# Tuning a minibinder against a dioxygenase ferredoxin

The surface this binder covers is a stretch of beta strands and loops beside a short helix, where a tryptophan and several smaller hydrophobic side chains lie among acidic residues. It belongs to the ferredoxin subunit of 3-phenylpropionate/trans-cinnamate dioxygenase from Actinomycetes. The binder, 83 residues long, meets it with its second and third helices.

Target sequence: MADFHDAVPVDWIGPGETATVIVDGFPVAVANVDGEYFAFQNLCPHQGSVLGGRPLDEGCFIICPQHASRYDVRTGTCVRPSSSDGFNQDLMVFPTRVEDEVVQIQL

Starting binder: PEEVFRLFREFLRKFRELRAELRKAPKGEVEEVFKEFNIMARKYFRELRGYAKEFPKLLQKINKEFIKAYIEMRKILLERLAQ

Predicted complex (target, then binder):
């Protein structure tokens, strides 16, 4: 079983915000969806555009800046495929928990 | 990496100042000092994320220091509030 790693204090990611964090050597994106925290791969699975740091659309979706694919950060589900070629692979998501006001991520 | 080190040194200087303030502040002001730390730390955290692609191992080390600083400040806050 992989361990949970400290990623970011809850206070540093506000509702509707995301950030790139480095956990165990890997960049991971963390989102705050109305006080719940979700973690997912930092790079768009299509062509590797950075997702972490972008604001959430409608509170729970992240949009790739390159080809407008849209993902539900809570599940990783691709809800709108790439505009260039229809690419629609889901985001990899990671388990999270909050311990002592720090978001932890299991890789 | 010169800009990353400059930003991190600025964070550390401000962190040390606010830590000292948190230890000395009247009990009624400790939450405000902690809030000031969070605002400052969040600013540097976000600014440094712009370098994560270029310097992932350096940013990993810096991220650990940010979390350590937060944990220490929160511990001091809770100790002060319990007194």
């Amino acid at each position: 079983m992989a361990d949970f790693h400290d990623a970011v204090p809850v206070d540093w990611i506000g509702p509707g915000e995301t950030a790139t964090v480095i956990v165990d050597g890997f960049p991971v994106a963390v989102a705050n969806v109305d006080g719940e925290y979700f973690a997912f791969q930092n790079l768009c699975p299509h062509q590797g555009s950075v997702l972490g740091g972008r604001p959430l659309d409608e509170g729970c979706f992240i949009i790739c800046p390159q080809h407008a694919s849209r993902y539900d950060v809570r599940t990783g589900t691709c809800v709108r495929p790439s505009s260039s070629d229809g690419f629609n692979q889901d985001l990899m998501v990671f388990p999270t928990r909050v311990e002592d006001e720090v978001v932890q991520i299991q890789l | 990496p010169e800009e990353v080190f400059r930003l991190f040194r600025e964070f550390l200087r401000k962190f040390r100042e606010l830590r000292a303030e948190l230890r000395k502040a009247p009990k009624g002001e400790v939450e405000e000092v902690f809030k000031e730390f969070n605002i400052m730390a969040r600013k540097y955290f976000r600014e440094l994320r712009g370098y994560a692609k270029e310097f992932p191992k350096l940013l990993q080390k810096i991220n650990k220091e940010f979390i350590k600083a937060y944990i220490e400040m929160r511990k001091i806050l809770l100790e002060r509030l319990a007194q």

Each round makes one or two substitutions in the best design so far and is judged against that design. All structures and binding outcomes here are computed predictions, not measurements.

## Round 1: N63Q

What happens when the binder's Asn63, in helix 3, grows by one carbon to glutamine?

Result: N63Q ranks better and is carried forward. Asn63 forms a hydrogen bond with the backbone of target Ala7. Gln63 keeps that bond, adds one to the backbone of target Ile22 and rests against Val21, although binder Arg49 stops packing against target Thr20. The extra reach probably helps by letting one amide bridge two strands.

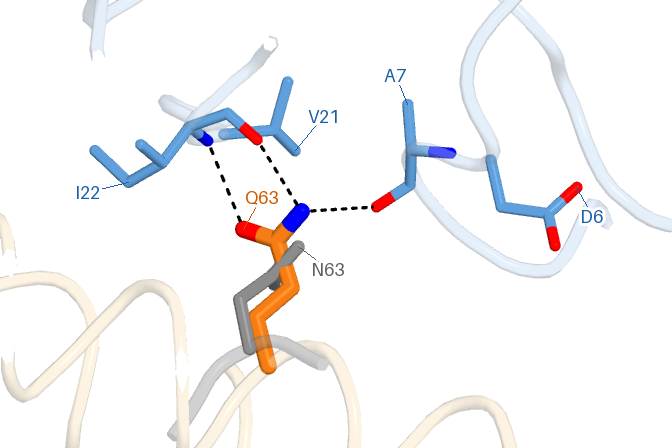
N63Q, with the old side chain in gray, the new one in orange and target Asp6, Ala7, Val21 and Ile22 in blue. Dashes in these pictures mark polar contacts in a single prediction; a bond that most other predictions lack is treated as absent in the text.

## Round 2: K53E

How does the design respond when Lys53, in helix 2, becomes an oppositely charged glutamate?

Result: K53E is predicted to bind far more tightly, and it stays. The lysine has no lasting contact with the target, whereas Glu53 lies against target Pro27 and Leu43 and hydrogen-bonds to Asn42. Binder Arg49, Pro56 and Leu59 also gain contacts, with target Thr20, Pro27 and Ile22 respectively. This whole end of the interface appears to settle more closely.

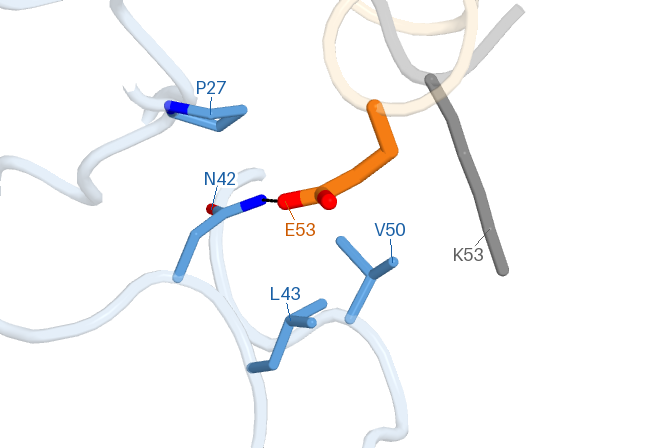
K53E beside target Pro27, Asn42, Leu43 and Val50.

## Round 3: Y70K

What does lysine do in place of the aromatic Tyr70 in binder helix 3?

Result: Y70K ranks about the same, so tyrosine remains. Tyr70 touches target Pro9, Asp11 and Trp12 and hydrogen-bonds to Asp11. Lysine seems to cover both jobs: its long chain lies along Pro9 and Trp12, and its charged tip forms a salt bridge with Asp11.

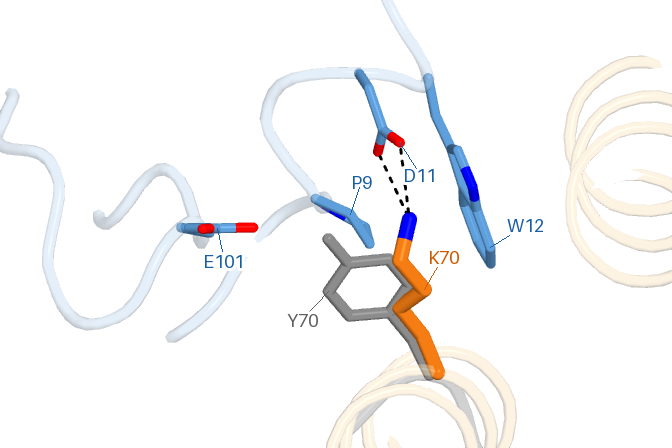
Y70K with target Pro9, Asp11, Trp12 and Glu101.

## Round 4: L59K

What if lysine instead replaces Leu59, earlier in the same helix?

Result: L59K ranks far worse and is dropped. Leu59 makes a hydrophobic contact with target Ile22. The lysine variant cannot be placed reliably on the target, so its contacts are unknown. A plausible explanation is the cost of pulling a charged group out of water and into a nonpolar contact.

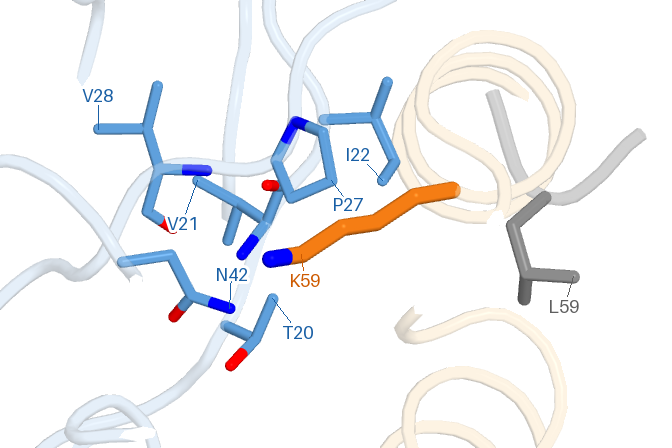
L59K, overlaid on the earlier design's pose, near target Thr20, Val21, Ile22 and Pro27.

## Round 5: F66M/I71R

How do two helix 3 substitutions fare together, Phe66 to methionine and Ile71 to arginine?

Result: The pair is predicted to bind better, and both join N63Q and K53E in the best design so far. Met66 sits against target Trp12, as the phenylalanine does. Ile71 has no consistent partner, but Arg71 forms a salt bridge with target Asp6 and leans on Val102. Binder Phe37 and Asn38 also gain packing against Trp12. The new charge pair is an attractive explanation, but neither substitution is tested alone.

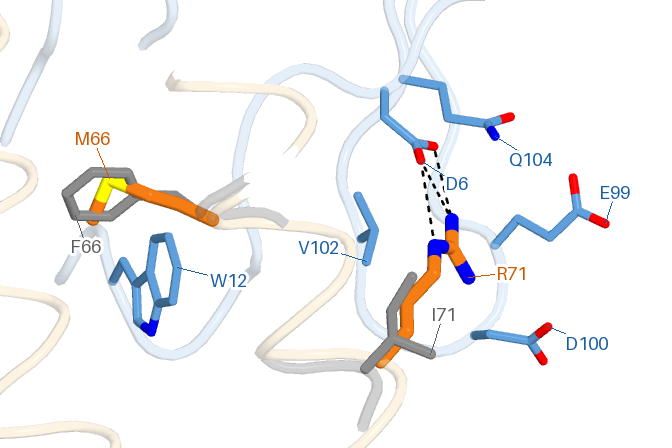
F66M/I71R with target residues including Asp6, Trp12 and Val102.

## Round 6: R42K

Does it matter whether binder position 42, in helix 2, holds arginine or lysine?

Result: Predicted binding is essentially unchanged by R42K, and arginine is kept. Both side chains lie against target Trp12, and lysine adds a salt bridge to Glu17. That bridge brings no clear benefit, perhaps because charge pairs at a protein surface must compete with water.

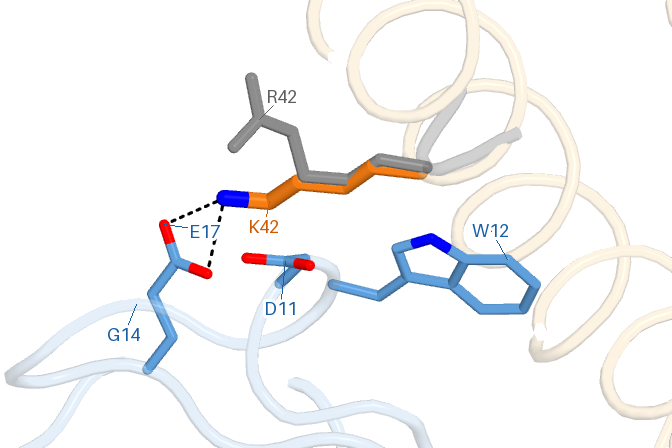
R42K alongside target Asp11, Trp12, Gly14 and Glu17.

## Round 7: R74V

What comes of exchanging the binder's Arg74, in helix 3, for a short, branched valine?

Result: R74V is predicted to bind far more weakly and is set aside. Arg74 rests against target Glu101, while valine finds no regular contact. Over on helix 2, binder Phe37 and Asn38 lose their packing against target Trp12, and Arg49 loses its hydrogen bond to the target's Thr20 backbone. A long, positive side chain probably suits this acidic loop and may help hold the whole binder in position.

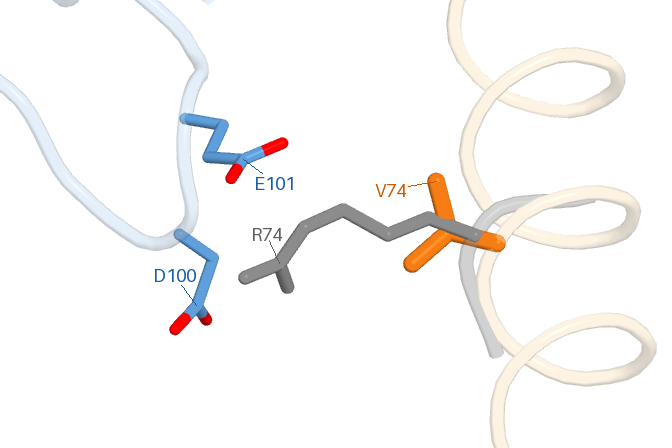
R74V near target Asp100 and Glu101.

## Round 8: Q63L/R71Y

Where does the design land with leucine for Gln63 and tyrosine for Arg71?

Result: Q63L/R71Y ranks far worse, and neither is kept. In the best design so far, Gln63 hydrogen-bonds to the backbone of target Asp6 and Ile22. Leucine's side chain cannot make such bonds and only grazes target Val21 and Ile22. Tyr71 still reaches target Asp6 and Val102, but a neutral hydrogen bond replaces the salt bridge. Either loss could matter, and this round cannot separate them.

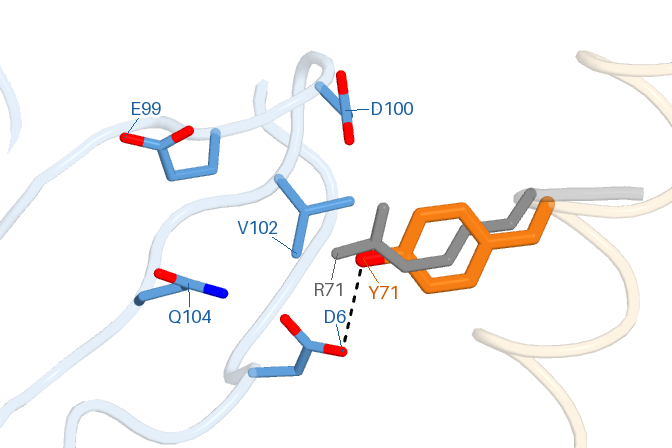
R71Y with target residues including Asp6, Val102 and Gln104.

## Round 9: I67L/R74V

What happens when R74V is paired with a change from Ile67 to its isomer, leucine?

Result: This variant ranks far worse and is discarded. Binder Ile67 nestles among target Asp6, Ala7, Pro9 and Val102, and Arg74 meets target Glu101. With both replaced, no dependable arrangement of the complex emerges. Since R74V alone already carries a large penalty, the round says little about leucine at position 67.

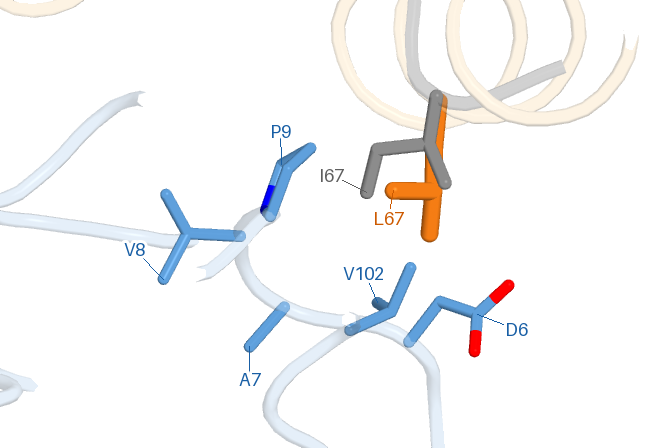
I67L, superimposed on the earlier design's pose, with target Asp6, Ala7, Val8, Pro9 and Val102.

## Round 10: R42K/Y70W

How does R42K fare alongside a larger ring, tryptophan, at binder position 70?

Result: R42K/Y70W ranks about level with the best design so far and is not adopted. Lys42 again pairs with target Glu17. Trp70 preserves most of tyrosine's contacts, covering target Pro9, Trp12, Glu101 and Val102 and hydrogen-bonding to Asp11. Binder Ile67 and Arg71 lose touch with Val102, and the bigger ring appears to offer no net advantage.

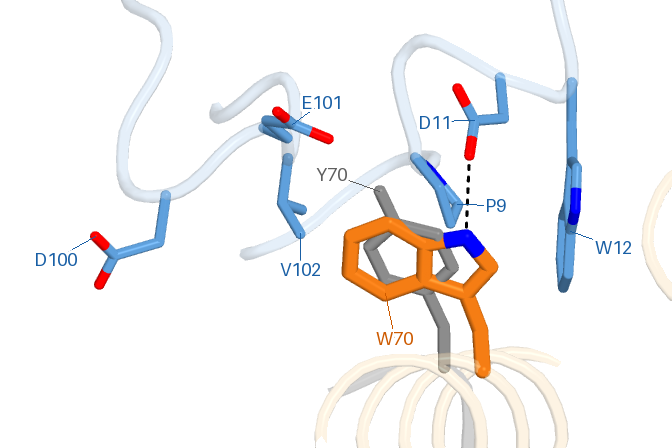
Y70W among target Pro9, Asp11, Trp12, Glu101 and Val102.

## Round 11: Y70S

And what does a small serine do in place of Tyr70?

Result: Y70S is predicted to bind worse, so tyrosine stays. Serine touches only target Trp12, giving up Pro9, Glu101, Val102 and the hydrogen bond to Asp11. Taken with the lysine and tryptophan variants, this suggests that the position needs enough length to cover Pro9 and deliver a donor to Asp11, with or without a ring.

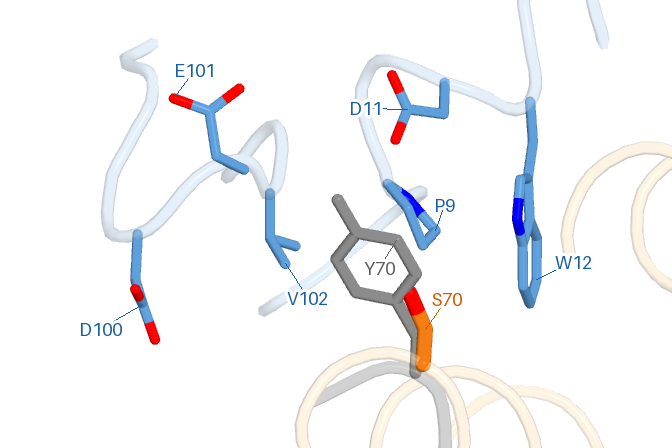
Y70S among target Pro9, Asp11, Trp12, Glu101 and Val102.

## Round 12: N38D

What is the effect of turning Asn38, in binder helix 2, into the similarly shaped aspartate?

Result: N38D ranks worse and is left behind. Asn38 hydrogen-bonds to both Asp11 and Trp12 of the target. Aspartate keeps the bond to Trp12, but it lacks the amide's donor group and puts a negative charge next to Asp11. Trading a hydrogen bond for repulsion is the likely cost.

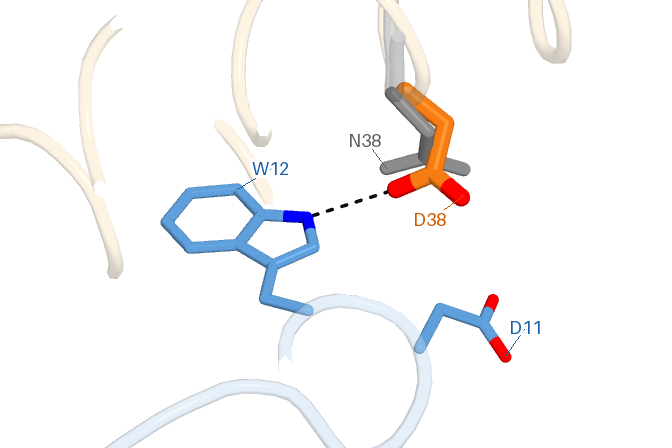
N38D next to target Asp11 and Trp12.

## Round 13: E53M

How does an uncharged methionine compare with the binder's Glu53?

Result: E53M is predicted to bind about equally well, and glutamate is retained. Met53 still meets target Pro27 but loses the contact with Leu43 and the hydrogen bond to Asn42. Neither that bond nor the negative charge therefore looks essential. The gain in round 2 may owe more to removing lysine and seating a side chain on this patch.

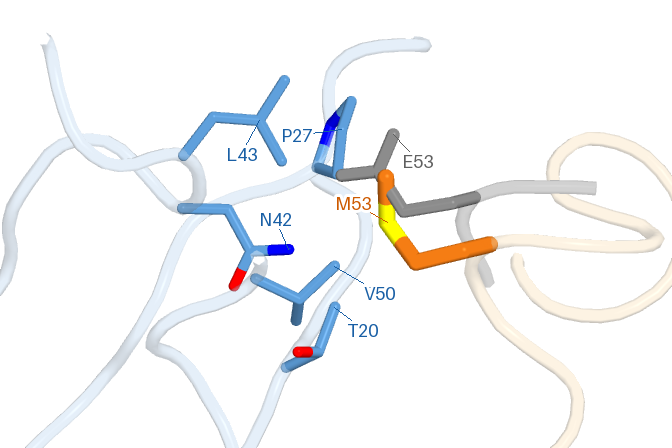
E53M with target Thr20, Pro27, Asn42, Leu43 and Val50.

## Round 14: F37M/R42W

What follows when helix 2 takes methionine for Phe37 and tryptophan for Arg42?

Result: F37M/R42W ranks far worse, and both substitutions are dropped. The two original side chains touch target Trp12. Trp42 still does, but Met37 has no stable contact. Farther away, binder Glu53 parts from target Leu43, and binder Pro56 from target Pro27. The cause could be the missing phenyl ring, or the added bulk and lost positive charge at position 42.

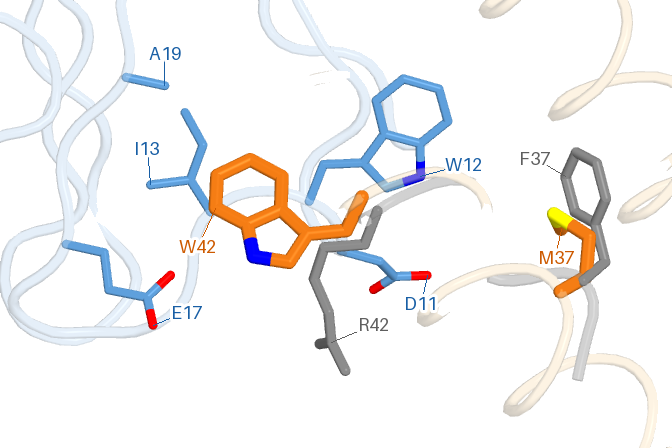
F37M/R42W around target Asp11, Trp12, Ile13, Glu17 and Ala19.

## Round 15: A52W

What happens when the small Ala52, in binder helix 2, becomes tryptophan?

Result: The ranking hardly moves with A52W, so alanine remains. Ala52 touches only target Thr20, while tryptophan also spreads across Ile22, Pro27 and Val50. Its binder neighbor Glu53, however, loses its hold on target Pro27 and Asn42. The new packing may simply be offset by the contacts that disappear.

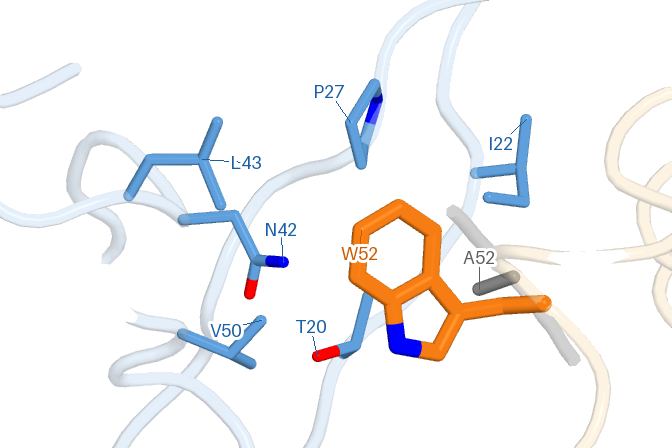
A52W with target residues including Thr20, Ile22, Pro27 and Val50.

## Round 16: Q60M/R71E

How does the binder fare with methionine for Gln60 and glutamate for Arg71, both in helix 3?

Result: Q60M/R71E is predicted to bind much more weakly and is not kept. Gln60 touches target Ile22 and Asp24 and hydrogen-bonds to the Gly25 backbone, whereas methionine retains only Ile22. Glu71 places a negative charge beside target Asp6, where arginine forms a salt bridge. Both changes look unfavorable, though their shares of the loss are unknown.

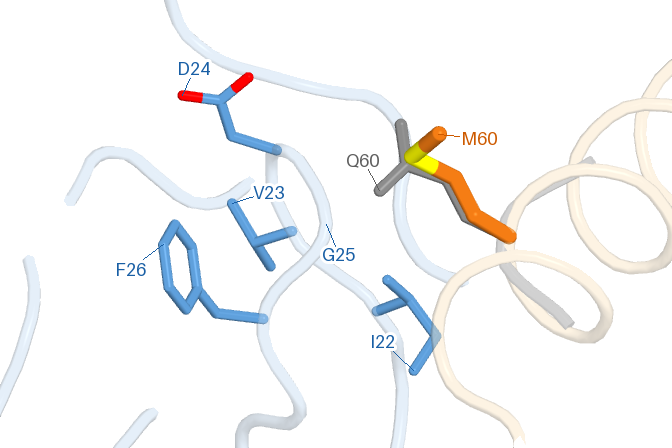
Q60M beside target Ile22, Val23, Asp24, Gly25 and Phe26.

## The resulting design: K53E/N63Q/F66M/I71R

The best design overall comes from round 5, and its four substitutions together rank far better than the start. Its interface is predicted with confidence.

Final binder: PEEVFRLFREFLRKFRELRAELRKAPKGEVEEVFKEFNIMARKYFRELRGYAEEFPKLLQKIQKEMIKAYREMRKILLERLAQ

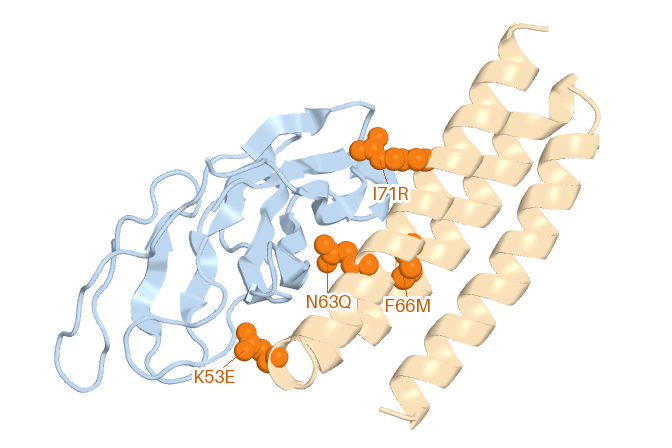
The whole final complex, with the target in pale blue, the binder in pale orange and the K53E/N63Q/F66M/I71R side chains as orange spheres.

## What this target wants from a binder

The predictions favor a binder that surrounds target Trp12, here with Phe37, Ala41, Arg42, Phe45 and Met66, while offering hydrogen bond donors to neighboring Asp11. A neutral amide suits binder position 38, and either arginine or lysine serves at 42. Position 70 does best with a long side chain bearing a donor, such as tyrosine, tryptophan or lysine.

Around target Ile22, the favored arrangement is a hydrophobic leucine at binder position 59 and a glutamine at 63 that reaches the backbone of two strands. Binder Gln60 and Ile67 add contacts, though neither is tested alone. Near target Pro27, binder position 53 accepts glutamate or methionine, and extra bulk at 52 brings no predicted gain.

Facing the target's acidic Asp6 and Glu101, the predictions favor arginines at binder positions 71 and 74, with the more direct evidence for 74. They argue against lysine at 53 or 59, short side chains at 70 or 74, and a negative charge beside target Asp11 or, probably, Asp6.